The target is a DUF2087 domain-containing protein from Bacillota.

Target sequence: MSTTELYFEIEKFQDSEGRLTLFPAKRRNKIISLFYLATKFEADVIYTEKQINEIIEANHTFQDKWLLRRELINLGLLCRLTDGSEYWLSKEPPLIENLLL

Starting nanobody, numbered sequentially along its chain: QVQLVETGGGLVQAGGSLRLSCAASGNTSGIHAMGWYRQAPGKQRELVAAIIGGILRLYADSVQGRFTISRDNAKNAVYLQMNSLTPEDTAVYFCNAQGERKSRYEPADEYWGQGTQVTVSS

The predicted pose of the binder on its target:
């Protein structure tokens, strides 16, 4: 999958500012949306839960940051300490092409 | 503006390895994605590998498992480790960098290197 294909596929689920307008129902589209959202975080940064929530809030319109955060963790894109004090991007995330087969 | 400089191309025997490097200089603070494209004679330019936002890695099917993209954020550099090379990998390899798209109607800024030749002999 190319970068152009990625942005073209996500386009129907976002507004003109690049915010997700819904969490897609089909698995392929969920995975693409979550990878897109994950690109809004920086590698090698430790975030608080508040910082994670602020970034997610700024990048979607349907007021369900807890769903999106949980989905990022479940897909293996976002990691956290058990007590929720630290979050960070996975250093060994799954390859999107392997998930979309 | 951003300038991209590729190094590490050259001639290698089939089955061999090369490591390409691309360093970004200039106003690099807006770079969101970096990657590699290649173009063989008579063929369209194609994506080889990209890293987006520090997490999303994309590979062409023909190179997955053989090539590895990596990034050094402190140096604003991206690397392509190419293993198990075959003559079909012969091409000019271009470094690419893109800013973050500001809206779906406004394309991201895009920058290209001059390219580096990779030749894989049988």
């Amino acid at each position: 999958m190319s970068t152009t294909e990625l942005y073209f596929e996500i386009e129907k689920f976002q507004d003109s500012e690049g915010r997700l307008t819904l969490f897609p129902a089909k698995r392929r589209n969920k995975i693409i949306s979550l990878f897109y959202l994950a690109t809004k975080f920086e590698a090698d940064v430790i975030y608080t839960e508040k910082q994670i929530n602020e970034i997610i809030e700024a990048n979607h319109t349907f007021q369900d940051k807890w769903l999106l955060r949980r989905e990022l963790i479940n897909l293996g894109l976002l990691c956290r300490l058990t007590d929720g004090s630290e979050y960070w991007l996975s250093k060994e995330p799954p390859l999107i092409e392997n998930l979309l087969l | 503006q951003v300038q991209l400089v590729e190094t590490g191309g050259g001639l290698v025997q089939a089955g061999g390895s090369l490591r390409l490097s691309c360093a970004a200089s200039g106003n690099t603070s807006g770079i969101h994605a970096m990657g590699w494209y290649r173009q063989a004679p008579g063929k369209q330019r194609e994506l080889v590998a990209a890293i987006i936002g520090g997490i999303l890695r994309l590979y062409a099917d023909s190179v997955q498992g053989r090539f590895t993209i990596s990034r050094d954020n402190a140096k604003n550099a991206v690397y392509l480790q190419m293993n198990s090379l075959t003559p079909e990998d012969t091409a000019v390899y271009f470094c690419n960098a893109q800013g973050e798209r500001k809206s779906r109607y406004e394309p991201a800024d895009e920058y290209w290197g001059q390219g580096t030749q990779v030749t894989v002999s049988s």

Every structure and outcome here comes from a prediction model rather than a measurement, and real binding may differ.

## Design 1: I55F/Y59K

Applied to this binder, I55F/Y59K is predicted to be detrimental to binding. In CDR2, Ile55 nestles against target Ala38, Thr39, Leu77, Leu89 and Pro93, while Tyr59 rests on target Leu95 and hydrogen-bonds through its backbone to target Glu97. The variant has no reliable pose. Phenylalanine may crowd the first site, or lysine may suit the leucine poorly. We keep the starting sequence.

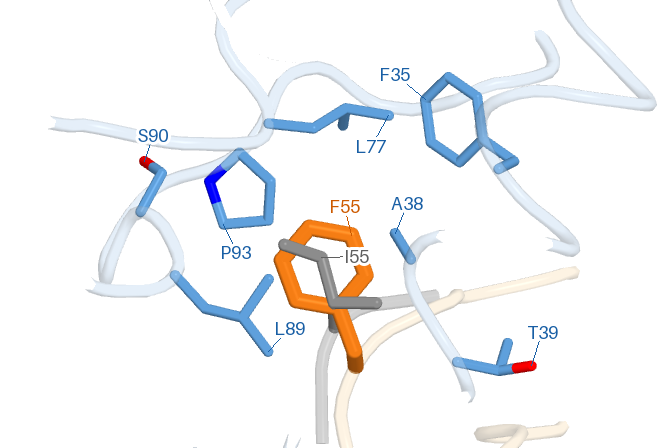
I55F near target Ala38, Thr39, Leu77, Leu89 and Pro93, with the old side chain in gray, the new one in orange and target residues in blue. Dashes in these pictures mark polar contacts in a single prediction; the description keeps to bonds found in a majority of the models.

## Design 2: L58F/S103D

With L58F/S103D, the interface is likely worse than that of the running best. Leu58 in CDR2 lies against the target's first residues, Met1, Ser2 and Thr3, and Ser103 in CDR3 grazes target Ser16. The model cannot place the variant with confidence, so we cannot tell whether the larger ring or the new negative charge is responsible.

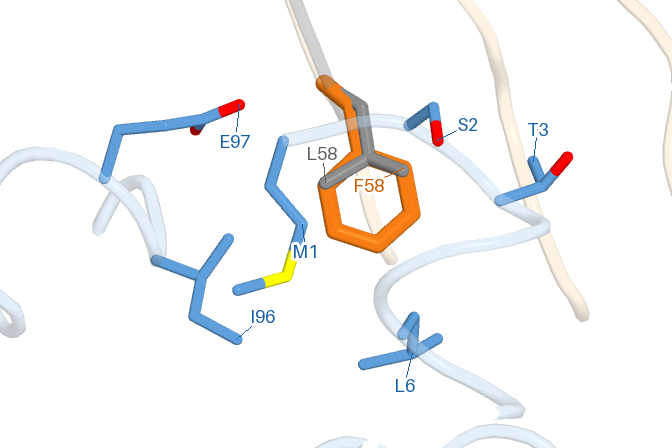
L58F, laid onto the earlier design's pose, near target Met1, Ser2 and Thr3.

## Design 3: Q98L

Introducing Q98L decreases the binder's predicted affinity. Gln98 in CDR3 only brushes target Thr3, yet with leucine there the pose becomes uncertain. So faint a contact hardly explains the loss, though the polar amide may help shape the loop.

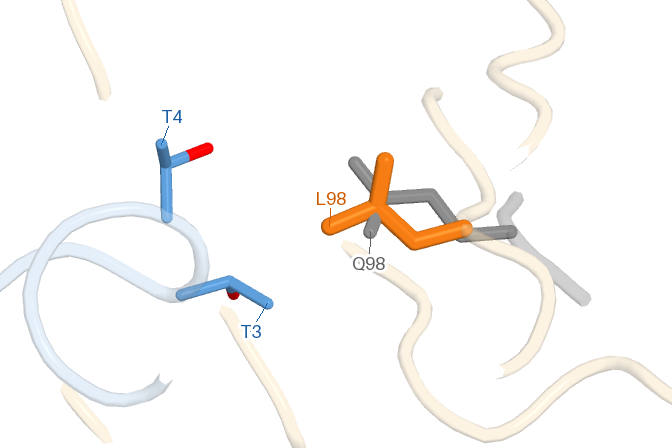
Q98L beside target Thr3 and Thr4.

## Design 4: H32Y

Introduced into the running best, H32Y produces a loss in predicted binding. His32 in CDR1 leans on Thr39, in a target helix, and tyrosine yields no dependable arrangement. Both are aromatic, so the difference may lie in histidine's smaller size or its ring nitrogens.

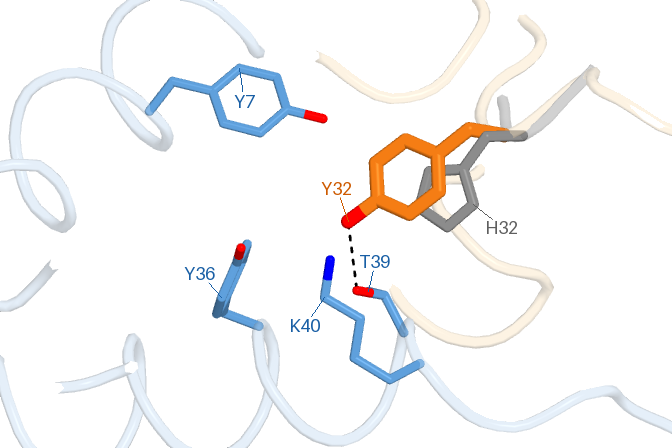
H32Y near target Tyr7, Tyr36, Thr39 and Lys40.

## Design 5: G53E/R57Y

G53E/R57Y is predicted to be detrimental to binding. Both CDR2 residues touch lightly: Gly53 skims target Thr39, Phe41 and Leu89, and Arg57 skims target Pro93, Leu95, Ile96 and Glu97. The variant finds no convincing pose. Glutamate may not fit where there was no side chain, but the tyrosine could also be to blame. The starting sequence remains the running best.

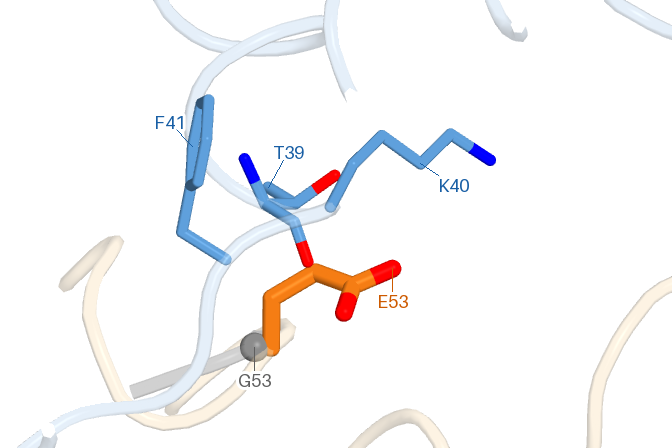
G53E, laid onto the earlier design's pose, near target Thr39, Lys40 and Phe41.

## Design 6: Y59F

Y59F gives an interface that is likely better than that of the running best. Removing the hydroxyl from this CDR2 ring leaves only light contact with target Met1 and Leu95, replacing the firmer packing on Leu95 and the backbone hydrogen bond to target Glu97. Those contacts do not explain the gain, although a less polar ring may suit hydrophobic neighbors. We carry Y59F forward.

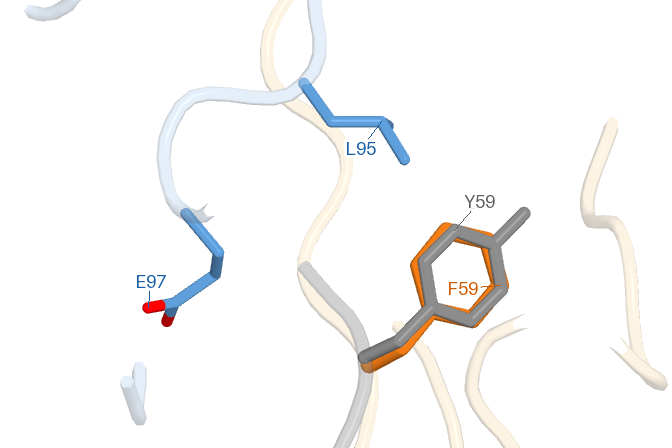
Y59F beside target Leu95 and Glu97.

## Design 7: G53S/S103G

Introducing G53S/S103G increases the predicted affinity. Where Gly53 only skimmed the surface, Ser53 presses on target Thr39 and hydrogen-bonds to the backbone of target Thr39 and Phe41. In CDR3, Gly103 grazes target Ser16 just as serine did, and binder Phe59 gains a backbone-to-backbone hydrogen bond with target Met1. This comparison cannot divide the credit, and both mutations join the running best.

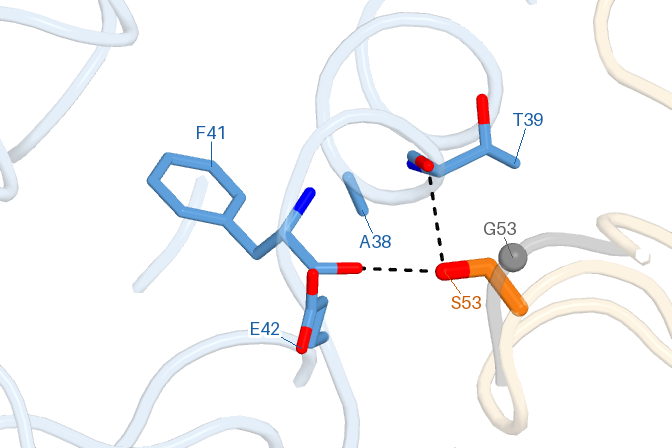
G53S near target Ala38, Thr39, Phe41 and Glu42.

## Design 8: L56V

Introduced into the running best, L56V produces a large loss in predicted binding. Leu56 in CDR2 reaches a mostly hydrophobic patch formed by target Leu6, Phe35, Thr39 and Ile96. With valine, no pose is trustworthy. Valine is shorter and branches nearer the backbone, so it probably cannot fill the same space. We keep leucine.

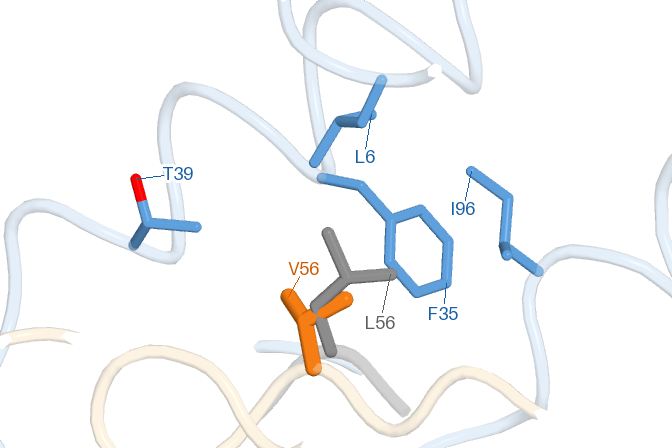
L56V among target Leu6, Phe35, Thr39 and Ile96.

## Design 9: S53G

Applied to this binder, the reversion S53G is predicted to be beneficial. The serine's hydrogen bonds to the target backbone disappear, as does the bond between binder Phe59 and target Met1, leaving Gly53 in light contact with target Thr39, Phe41 and Leu89. Perhaps glycine's small size or backbone freedom is worth more than those bonds.

The new running best differs from design 6 only by S103G, so we can now credit the earlier gain to that mutation.

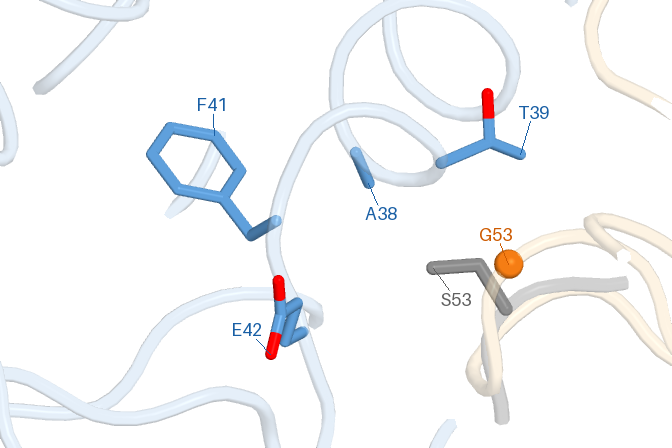
S53G near target Ala38, Thr39, Phe41 and Glu42.

## Design 10: G53Y/L58S

The interface with G53Y/L58S is likely far worse than that of the running best, and the model settles on no clear pose. Tyrosine puts a large ring where Gly53 passes close to target Thr39, while serine removes much of the side chain that Leu58 lays against target Met1, Ser2 and Thr3. Either crowding or lost packing could account for the result.

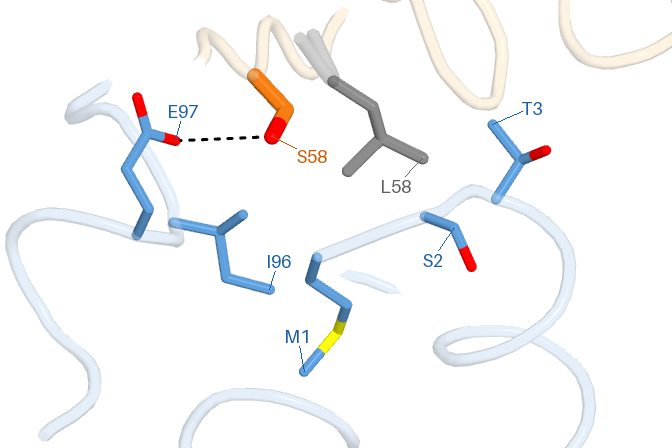
L58S near target Met1, Ser2 and Thr3.

## Design 11: F59K/R104Q

Introducing F59K/R104Q sharply decreases the predicted affinity and leaves the pose unresolved. Phe59 had been resting on target Leu95, and Arg104 in CDR3 on target Glu11. We put a charge beside a hydrophobic residue and remove a positive charge beside an acidic one. Both seem unfavorable, but neither is tested alone.

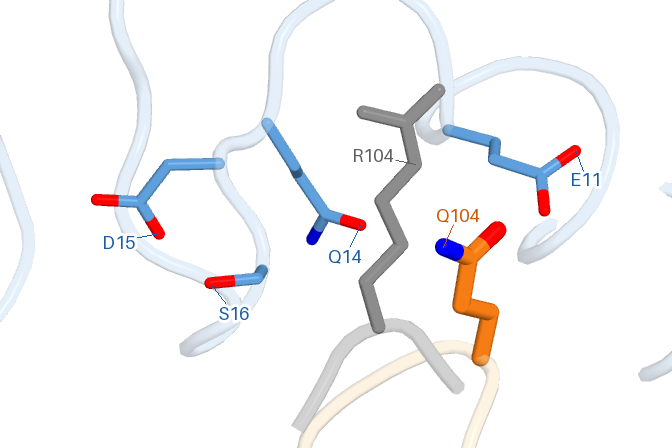
R104Q, laid onto the earlier design's pose, near target Glu11, Gln14, Asp15 and Ser16.

## Design 12: G53K/Y105Q

Introduced into the running best, G53K/Y105Q produces a large loss in predicted binding, with no credible pose. Gly53 lies close to target Thr39 and Phe41, while Tyr105 in CDR3 has no consistent target contact. A long lysine fits our suspicion that position 53 has little room, although losing the tyrosine could also disturb CDR3.

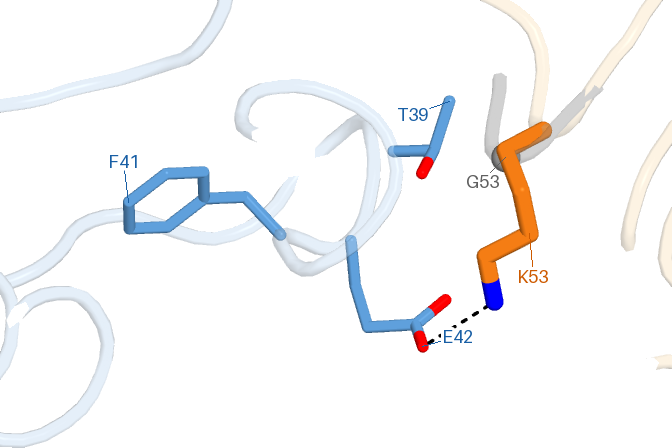
G53K near target Thr39, Phe41 and Glu42.

## Design 13: H32Q/D109P

H32Q/D109P is predicted to be strongly detrimental to binding. Gln32 exchanges histidine's packing on target Thr39 for a hydrogen bond to that residue's backbone. Position 109 in CDR3 makes no lasting target contact before or after. Binder Gln98 gains a hydrogen bond to target Thr3 and binder Arg101 a salt bridge with target Glu11, but binder Ile55 loses its packing on target Thr39.

The new polar contacts may fail to compensate for looser packing, or proline may constrain the loop. We keep neither mutation.

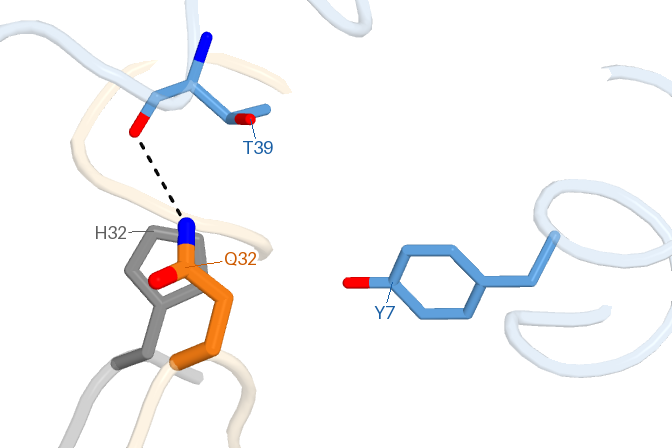
H32Q beside target Tyr7 and Thr39.

## Design 14: H32I

H32I gives an interface that is likely far worse than that of the running best. The histidine's contact with target Thr39 gives way to an uncertain pose. Isoleucine is branched and nonpolar, and taken with the tyrosine result, this suggests that the site prefers a compact, flat, polar ring.

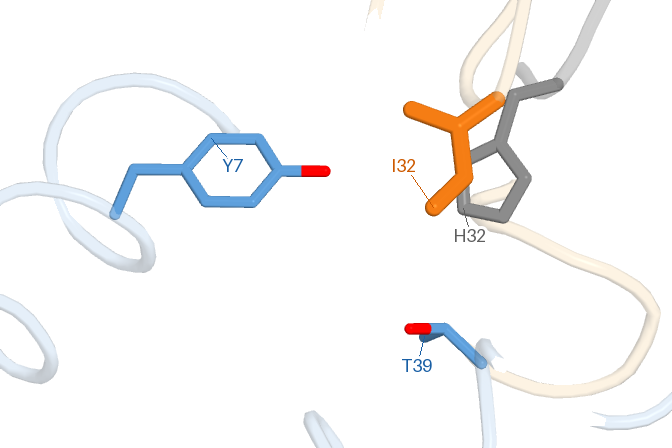
H32I beside target Tyr7 and Thr39.

## Design 15: H32N/Q98K

Introducing H32N/Q98K greatly decreases the predicted affinity, and the binder cannot be placed reliably. Asparagine stays polar but lacks the ring that His32 sets against target Thr39. Lysine adds a charge where Gln98 brushes target Thr3. Both positions have already suffered from single mutations, so either could matter here. Design 9 remains the running best.

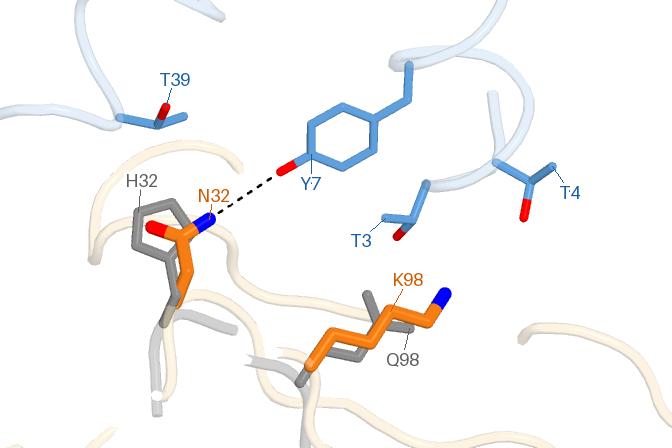
H32N/Q98K near target Thr3, Thr4, Tyr7 and Thr39.

## Design 16: Q98N/E106R

Introduced into the running best, Q98N/E106R produces a gain in predicted binding. The shorter Asn98 sits against target Tyr7, where glutamine only brushed target Thr3. Position 106, also in CDR3, has no stable target contact with either charge. Elsewhere, binder His32 gains a hydrogen bond to target Thr39, binder Ile52 reaches target Leu6, and the backbone of binder Phe59 hydrogen-bonds to target Glu97.

The nanobody seems to seat more snugly, though we cannot say which mutation is responsible. We carry both forward.

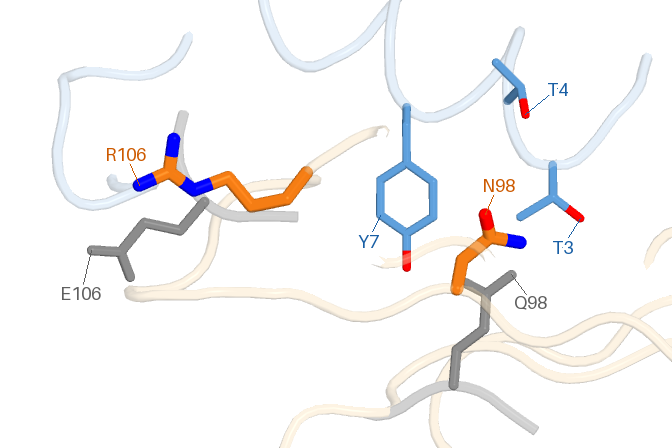
Q98N/E106R, with target Thr3, Thr4 and Tyr7 drawn.

## Design 17: G53N

Applied to this binder, G53N is predicted to be strongly detrimental. Glycine merely grazed target Thr39, whereas asparagine packs against it and hydrogen-bonds to the backbone of target Ala38 and Phe41. Binder Leu58 also picks up target Thr3.

However, binder His32 loses its hydrogen bond to target Thr39, and binder Ile52 and Ile55 lose their packing on target Leu6 and Ala38, respectively. The added side chain seems to push its neighbors out of place, so we keep glycine.

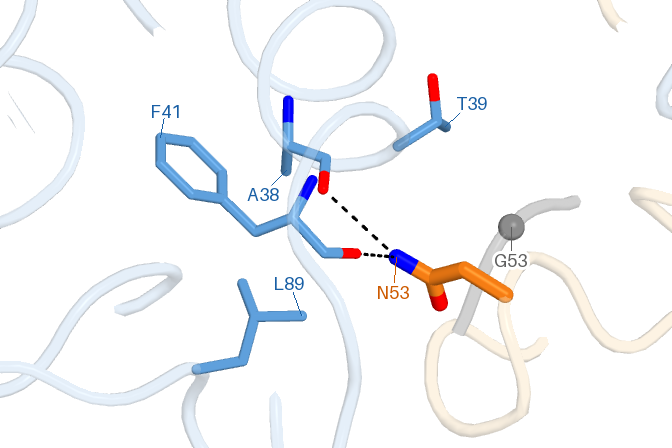
G53N near target Ala38, Thr39, Phe41 and Leu89.

## Design 18: G103N

With G103N, the interface is likely far worse than that of the running best. Gly103 hydrogen-bonds through its backbone to target Tyr36, while Asn103 bonds instead to the backbone of target Ser16. Binder Leu58, Arg101 and Lys102 gain contacts with target Thr3, Tyr7 and Gln14, respectively.

Meanwhile, the contacts gained in design 16 by binder His32, Ile52 and Phe59 all vanish. Since glycine also outperforms serine here, CDR3 may need its small size or flexibility to seat the whole binder.

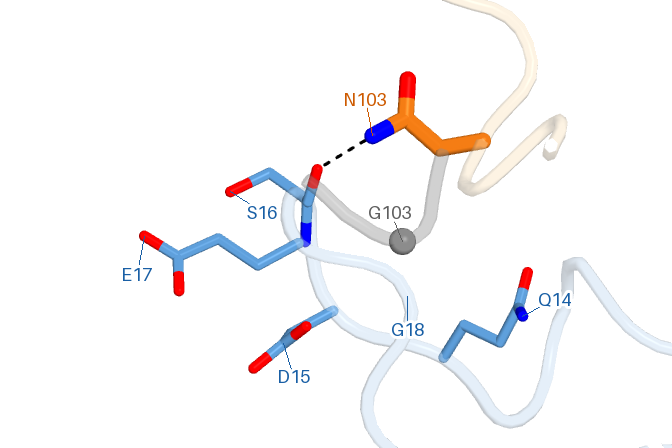
G103N, with the old binder laid onto the new pose, near target Gln14, Asp15, Ser16, Glu17 and Gly18.

## What the target wants

The best overall is design 16, carrying Y59F/Q98N/S103G/E106R. It is predicted to bind far better than the starting nanobody, and its modelled interface is confident.

Its sequence is: QVQLVETGGGLVQAGGSLRLSCAASGNTSGIHAMGWYRQAPGKQRELVAAIIGGILRLFADSVQGRFTISRDNAKNAVYLQMNSLTPEDTAVYFCNANGERKGRYRPADEYWGQGTQVTVSS

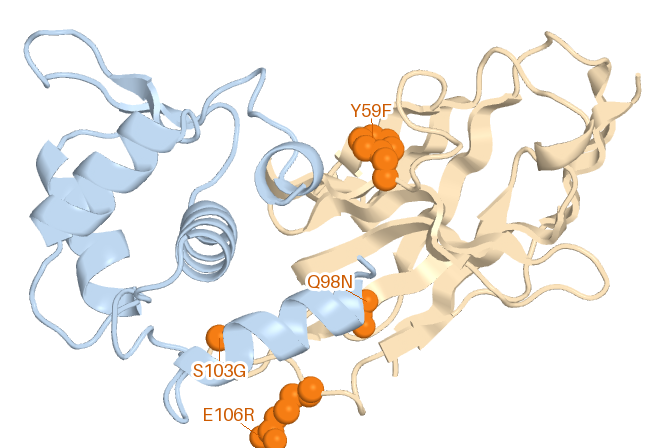
The whole final complex, with the target in pale blue, the binder in pale orange and the side chains that differ from the start as orange spheres.

The predictions favor a close hydrophobic fit around target Thr39. Binder Ile52, Ile55 and Leu56 all meet that residue and together cover neighbors including target Leu6, Phe35, Leu77 and Leu89. Position 56 appears to need leucine's reach. Position 32 favors histidine, which both packs and hydrogen-bonds, and position 59 favors phenylalanine over tyrosine beside target Leu95.

In CDR3, the favored design sets Asn98, Glu100 and Tyr105 against target Tyr7. It also pairs opposite charges, binder Glu100 with target Lys40 and binder Arg104 with target Glu11. These roles rest mainly on the modelled structure, since no single mutation tests those exact residues, and Asn98 is supported only together with Arg106.

The predictions argue against shortening Leu56, replacing His32, putting leucine at position 98, or adding side chains at binder positions 53 and 103. At both of those positions glycine is favored, even over asparagine with its new hydrogen bonds to the target backbone. A local bond appears to be worth having only when the surrounding fit survives.